Researcher: An arginine on a strand, next to a helical patch, marks this site on the ABM domain of polyketide synthase CurD.

The target sequence is: SRMRVTLLVDPSRRRQQEFLDAYEQMRDRVASVPDLGDQLCQSLENPSQWLITSEWAAPPYLAWVNSEDHLETVKPLQSCVRDLRSMRYGIV

The starting nanobody, numbered sequentially like the target, is: QLQLVESGGGLVQAGGSLRLSCTASGSADSMGWFRQGPGKEREFVAVIYIGSGITYYVDSVKGRFTISRDNAKNTLYLQMNSLKSEDTAVYYCAAGKDTYILFSYWGKGTRVTVSS

Here is the predicted structure of the unmutated complex.
């Protein structure tokens, strides 16, 4: 039971380097998760729009997402973007 | 503010069944169950996504537990069959609504004890 987790983010132009740095910190925190294939993507149509997308086994993700570790992991991203939304898709 | 109230916990013999209920005061995008056994950390048990009806379970309960929802009563259920002593825990109802944090609302829990 795998899911795709996607964060839709909107960093301000003046804080784009802060956002990239925060993304790298997040990658470092989750580096121990096996087979996690996260990607940072910028919209081709709207360059102010970005997404961070990854594949997870569903039970470990659901256990982790409400933990303090998760909250600390996303806080740097949240601080440098105007909007952050999390979406989850079941992989068929 | 979404309020969640669990009920249905109790003492049951191993191999028995129990149904937990959770009544929500409003709508949610996802609802689920977590549990915390004696001396253990809280663990994920099951979730249902309200719009799609898609469910996920922790492997240890697959085939034994069924999560479901009565939309008219705004009530979440967990049917627990073939109970084992390791299912002994306080069971918490949880719900998520329009946030990057999947489960932002939690009930106070209902105790399930499975005796030998």
């Amino acid at each position: 039971s795998r899911m795709r987790v996607t964060l839709l983010v909107d960093p301000s132009r003046r804080r784009q380097q802060e956002f990239l740095d925060a993304y790298e910190q997040m990658r470092d925190r989750v580096a121990s998760v096996p087979d996690l294939g996260d990607q940072l993507c910028q919209s081709l149509e709207n360059p102010s729009q970005w997404l961070i997308t990854s594949e997870w086994a569903a039970p470990p993700y659901l256990a982790w997402v409400n933990s303090e570790d998760h909250l600390e992991t996303v806080k740097p991203l949240q601080s440098c973007v105007r909007d952050l939304r999390s979406m989850r898709y079941g992989i068929v | 503010q979404l309020q969640l109230v669990e009920s249905g916990g109790g003492l049951v013999q191993a191999g028995g069944s129990l149904r937990l209920s959770c009544t929500a005061s409003g709508s949610a995008d996802s609802m689920g169950w977590f549990r915390q056994g004696p001396g253990k950390e809280r663990e994920f048990v099951a979730v249902i996504y309200i719009g799609s009806g898609i469910t996920y379970y922790v492997d240890s309960v697959k085939g034994r537990f069924t999560i479901s929802r009565d939309n008219a009563k705004n009530t979440l259920y967990l049917q627990m069959n073939s109970l084992k002593s390791e299912d002994t825990a306080v069971y918490y109802c949880a719900a998520g609504k329009d946030t990057y944090i999947l489960f932002s609302y939690w009930g106070k829990g209902t105790r399930v004890t499975v005796s030998s």

Modeller: Every structure and outcome here is computed, so the effects are plausible but unmeasured. The starting nanobody has no reliable placement on the target.

Researcher: In the binder's CDR3 loop, Phe103 to Leu: good idea or bad idea?

Modeller: Neither; predicted binding holds steady. Trading the ring for a smaller hydrophobic group leaves the placement uncertain, and the starting design stays.

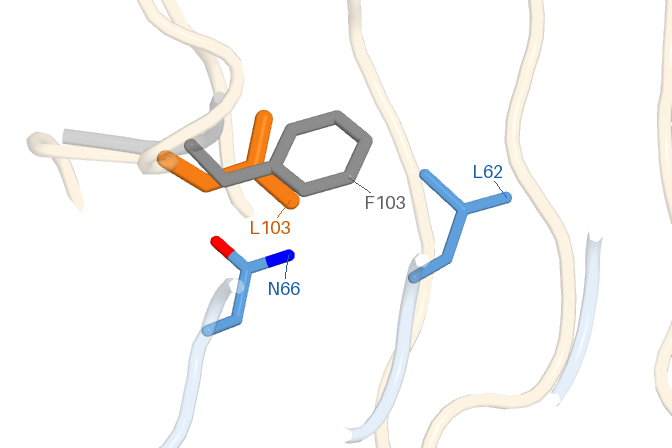
Phe103 to Leu near target Leu62 and Asn66, with the old side chain gray, the new orange and target residues blue. Throughout, dashed lines are the polar contacts of just the one model drawn; the discussion ignores those that don't recur across predictions.

Researcher: Does Phe103 to Glu make a better binder?

Modeller: No, it is predicted to be worse. A charge replaces a hydrophobic ring, but no dependable pose shows why that hurts.

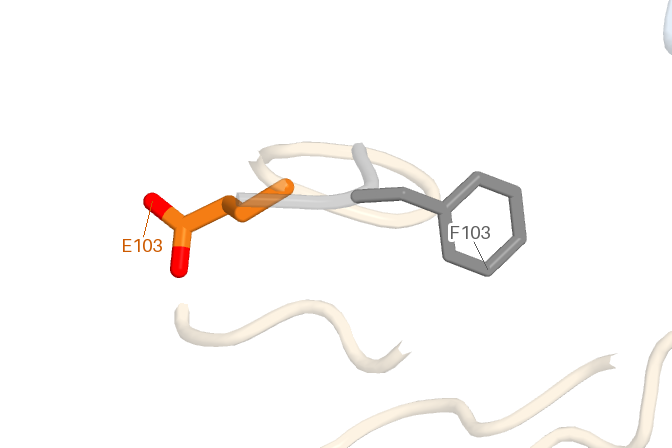
Phe103 to Glu, with the old binder overlaid on the new pose.

Researcher: What's the outcome of Tyr56 to Thr, Tyr100 to Met and Phe103 to Tyr?

Modeller: A predicted reduction in binding. Two aromatic rings go, but the pose remains unresolved and no single change can be blamed.

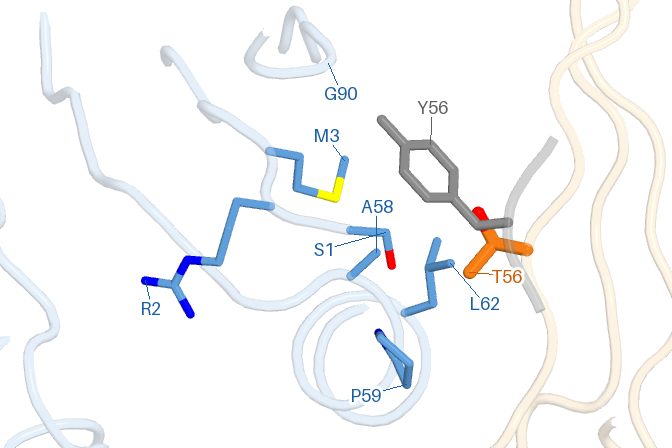
Tyr56 to Thr near target Met3, Ala58 and Leu62.

Researcher: Would Tyr49 to Glu, in CDR2, be preferred?

Modeller: No, the starting design is expected to bind better. An acid may be a poor substitute for this ring, though there are no trustworthy contacts to consult.

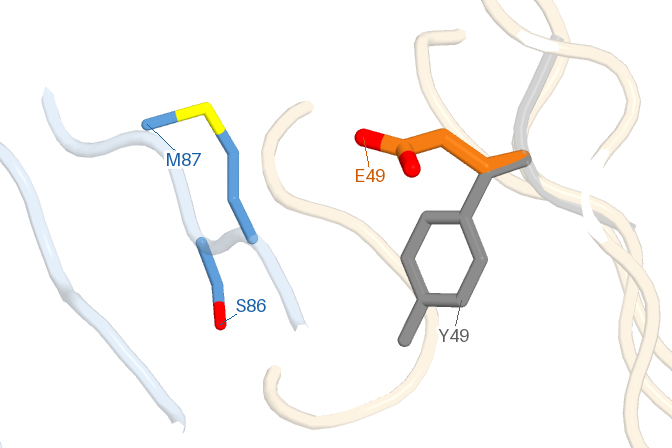
Tyr49 to Glu, overlaid near target Ser86 and Met87.

Researcher: True or false: Ser104 to Thr strengthens binding.

Modeller: True, predicted binding improves, making this the best design so far. A credible pose emerges, yet Thr104 makes no consistent target contact, so contacts don't explain the gain.

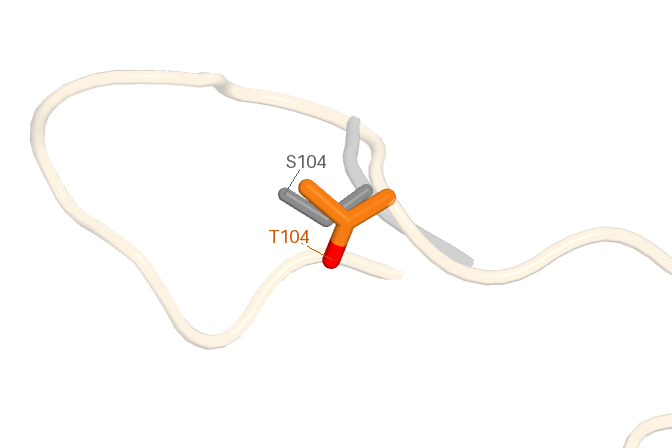
Ser104 to Thr, with no target residue close enough to draw.

Researcher: Leu102 to Gly, Phe103 to Pro and Thr104 back to Ser: good idea or bad?

Modeller: Bad; modelled binding drops and the pose becomes uncertain. Previously, Leu102 lay against target Val65 and Arg88, and Phe103's backbone hydrogen-bonded to target Asn66. Proline might disrupt that bond, but the helpful threonine is also gone.

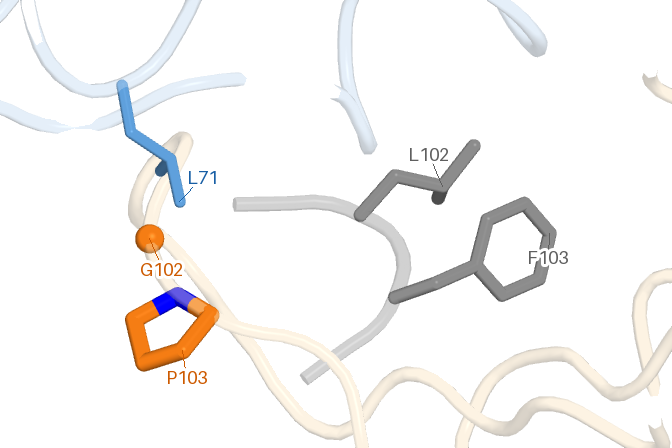
Leu102 to Gly and Phe103 to Pro, overlaid near target Leu71.

Researcher: Do Tyr49 to Asp, Thr99 to Tyr and Phe103 to Thr improve the binder?

Modeller: No, the prediction is far worse, with no settled pose. Thr99's backbone bond to target Arg88 and Phe103's to target Asn66 can no longer be assigned, and the three effects can't be separated.

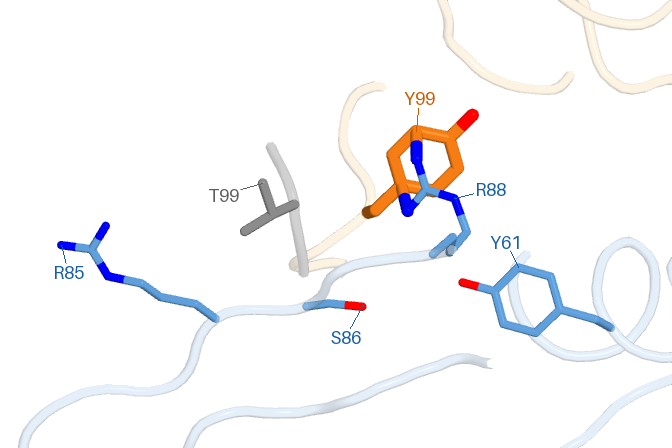
Thr99 to Tyr near target Arg85, Ser86 and Arg88.

Researcher: What comes of Leu102 to Gly alone?

Modeller: A predicted improvement, carried forward with Thr104. Leucine's packing against target Val65 and Arg88 gives way to glancing contact with Val65 and Asn66. Glycine may let the loop settle more comfortably.

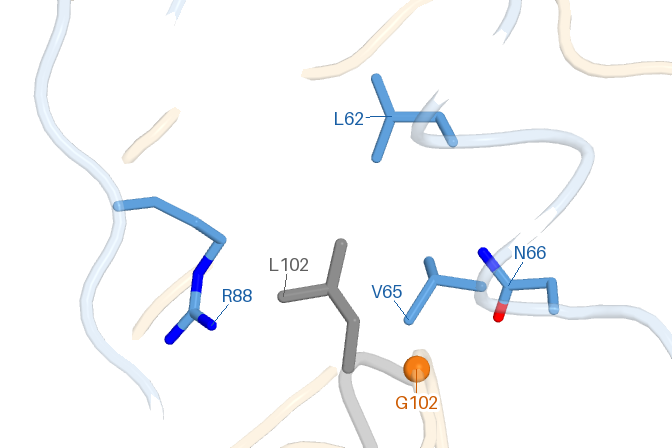
Leu102 to Gly near target Val65, Asn66 and Arg88.

Researcher: Would a candidate with Tyr56 to Phe, Tyr100 to His and Gly102 to Gln be preferred?

Modeller: No, the best design so far is predicted to bind better. Phe56 keeps tyrosine's contacts with target Ser1, Met3 and Ala58, and Gln102 hydrogen-bonds to target Val65's backbone. However, His100 loses tyrosine's reach to target Val74, Gln78 and Leu84, which may outweigh that gain.

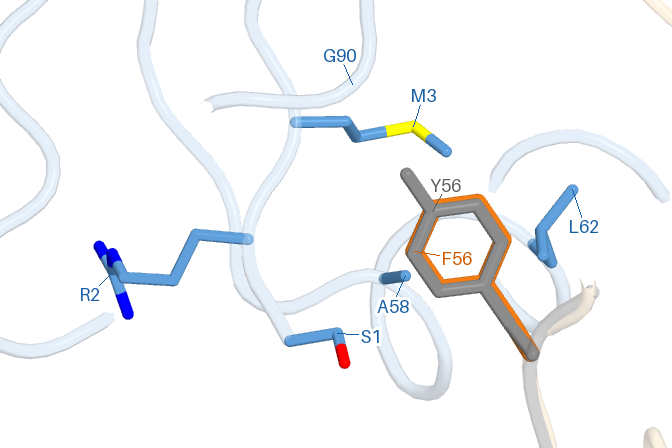
Tyr56 to Phe near target Ser1, Met3 and Ala58.

Researcher: True or false: Ile101 to Gly, Gly102 to Leu and Phe103 to Thr strengthen binding.

Modeller: False; computed binding is far weaker. Position 101 stops packing against target Leu71, and 103 loses its backbone bond to target Asn66. Undoing the favorable glycine at 102 probably adds to the cost.

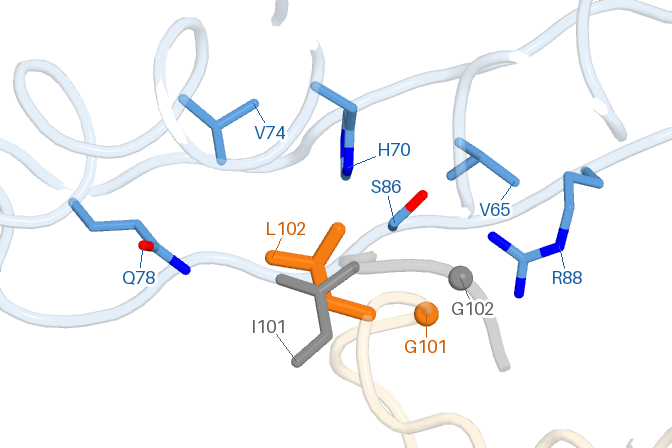
Ile101 to Gly and Gly102 to Leu, overlaid near target Val65, His70 and Arg88.

Researcher: Val47 to Phe, Tyr56 to Leu and Ile101 to Tyr: good idea or bad?

Modeller: Bad; predicted binding falls sharply and no reliable pose remains. The original residues touched target Leu62, Met3 and Leu71 respectively, so three contact points change at once. Crowding at framework position 47 is one possible cause.

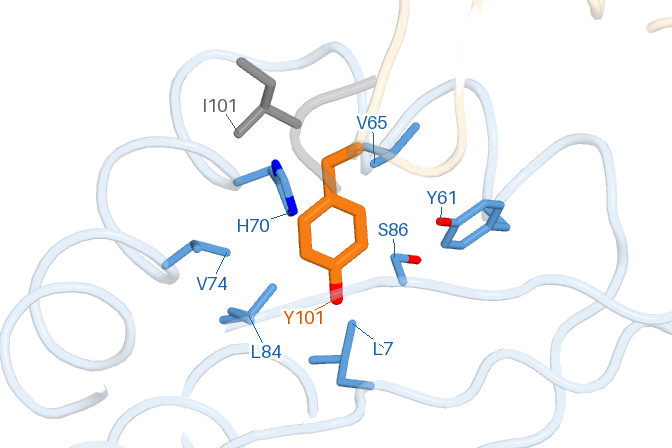
Ile101 to Tyr near target Val65, His70 and Val74.

Researcher: Does Tyr49 to Phe make a better binder?

Modeller: No, it is predicted to be about the same, so tyrosine stays. Either ring only grazes target Met3 and Arg88, suggesting the hydroxyl contributes little.

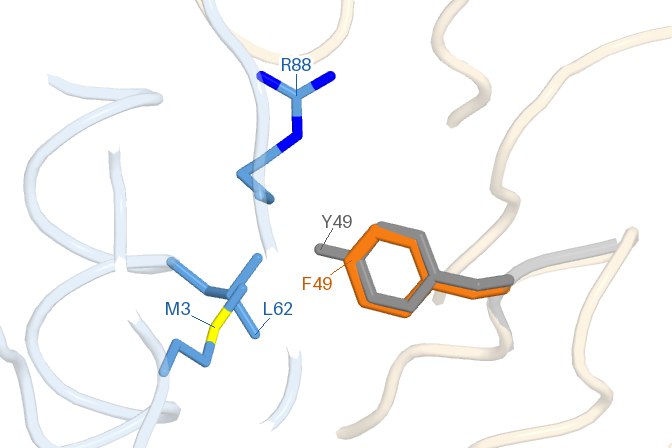
Tyr49 to Phe near target Met3, Leu62 and Arg88.

Researcher: What's the binding outcome of Val47 to Tyr?

Modeller: A predicted reduction. Tyrosine keeps valine's contact with target Leu62 and adds a hydrogen bond to target Asn66, but binder Ile101 leaves target Leu71. The added bulk may displace the loop.

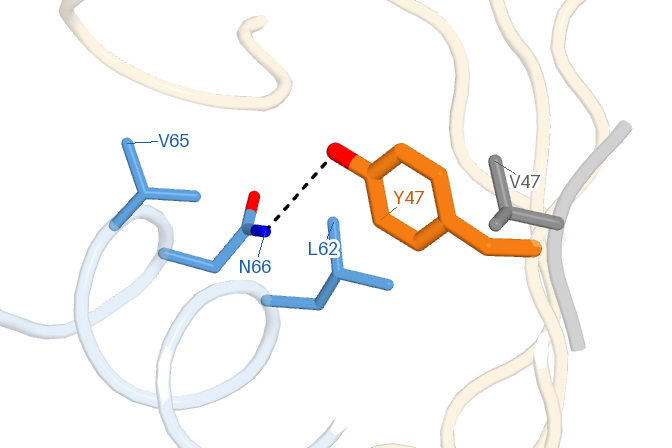
Val47 to Tyr near target Leu62, Val65 and Asn66.

Researcher: Would Ile101 to Trp be preferred?

Modeller: No; neither is expected to bind better, so isoleucine stays. Tryptophan trades target Leu71 for a broad patch including Val65, His70, Val74 and Leu84. Binder Tyr100 loses those last two, so gains and losses may cancel.

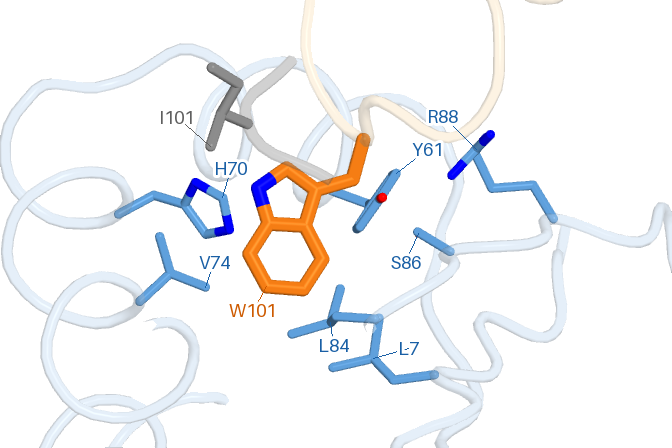
Ile101 to Trp, overlaid near target His70, Val74 and Leu84.

Researcher: True or false: Asp98 to Trp, Ile101 to Lys and Gly102 to Gln strengthen binding.

Modeller: False; modelled binding is much weaker. Trp98 gains packing against target Arg85 and Met87, Lys101 retains target Leu71, and Gln102 hydrogen-bonds to target Arg88. But binder Phe34, Phe44 and Val47 lose target Asn66, Pro59 and Leu62 respectively. The loop's gains seem to come at the framework's expense.

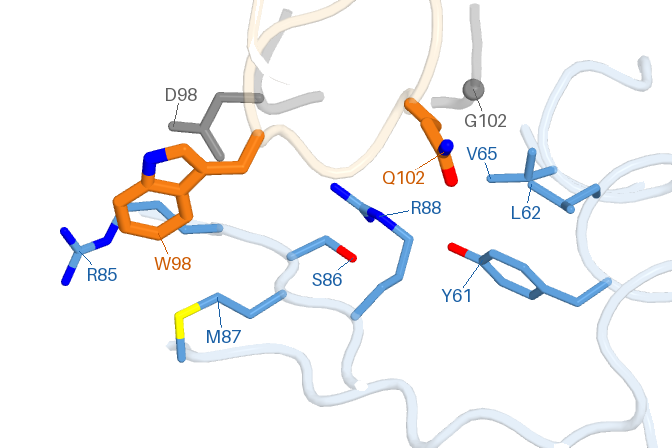
Gly102 to Gln and Asp98 to Trp near target Val65, Arg85, Met87 and Arg88.

Researcher: Ile101 to Ser: good idea or bad?

Modeller: Bad; predicted binding drops. Serine gives up target Leu71 and only brushes Val65 and His70, while binder Tyr100 loses target Val74. A small polar group probably covers this largely hydrophobic patch poorly.

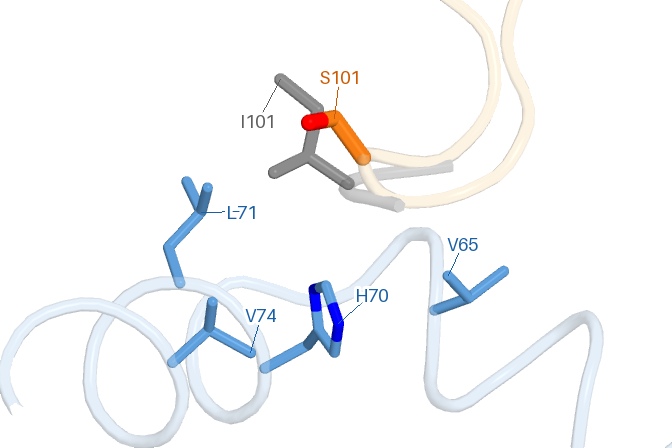
Ile101 to Ser near target Val65, His70 and Leu71.

Researcher: Do Tyr49 to Trp, Thr99 to Tyr and Ile101 to Tyr make a better binder?

Modeller: Yes, slightly, by prediction, and all three are kept. Trp49 turns light contact with target Met3 and Leu62 into packing. Where threonine skimmed the target's strand, Tyr99 lies against Arg85 and Met87 and pairs backbones with Ser86. Tyr101 covers target Val65, His70, Val74 and Leu84 and hydrogen-bonds to Gln78. Binder Tyr100 gives up target Val74 and Leu84 but gains a backbone bond to Arg88. No one change can take the credit.

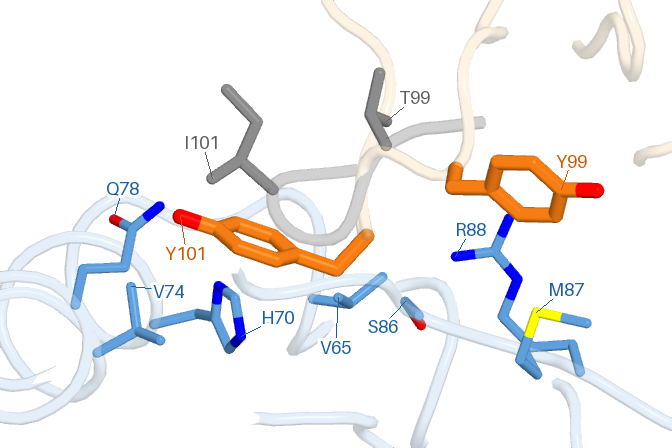
Ile101 to Tyr and Thr99 to Tyr near target Val74, Gln78, Ser86 and Met87.

Researcher: What's the outcome of Trp49 to Ile?

Modeller: A large predicted loss of binding, with no dependable pose. Isoleucine is hydrophobic too, but probably cannot span target Met3 and Leu62 as the broad ring does.

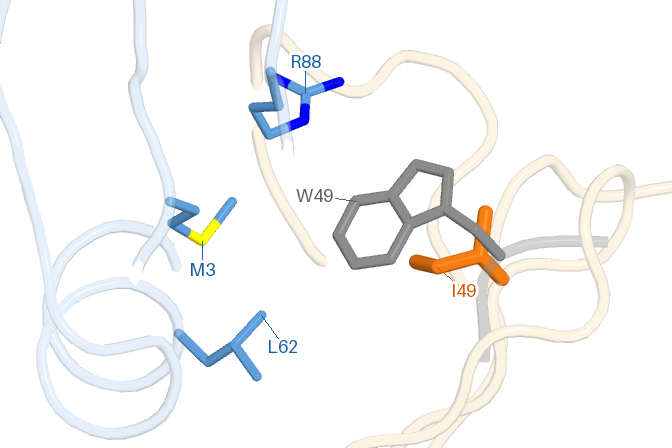
Trp49 to Ile near target Met3, Leu62 and Arg88.

Researcher: Which candidate is best overall?

Modeller: The one carrying Trp49, Tyr99, Tyr101, Gly102 and Thr104. It is predicted to bind far better than the start, with moderate confidence in its interface.

Its sequence is: QLQLVESGGGLVQAGGSLRLSCTASGSADSMGWFRQGPGKEREFVAVIWIGSGITYYVDSVKGRFTISRDNAKNTLYLQMNSLKSEDTAVYYCAAGKDYYYGFTYWGKGTRVTVSS

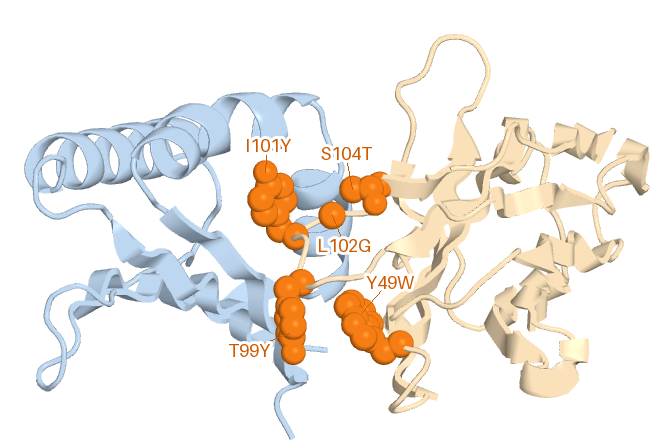
The final complex, with the target pale blue, the binder pale orange and changed side chains as orange spheres.

Researcher: What does this target want from a binder?

Modeller: The predictions favor an aromatic ring at binder position 49, with Phe44, a compact Val47 and Tyr56 joining it around target Leu62. Binder Phe34 and Phe103 meet target Asn66. In CDR3, they favor a sizeable, mostly hydrophobic residue at 101 against the helical patch, glycine at 102 and threonine at 104. Tyrosines at 99, along the target's strand, and at 101 are supported only together with Trp49; each also appears in a much poorer combination.

They disfavor glutamate at 49 or 103, isoleucine at 49, tyrosine at 47 and serine at 101, and they caution against adding loop contacts that cost the framework its hold.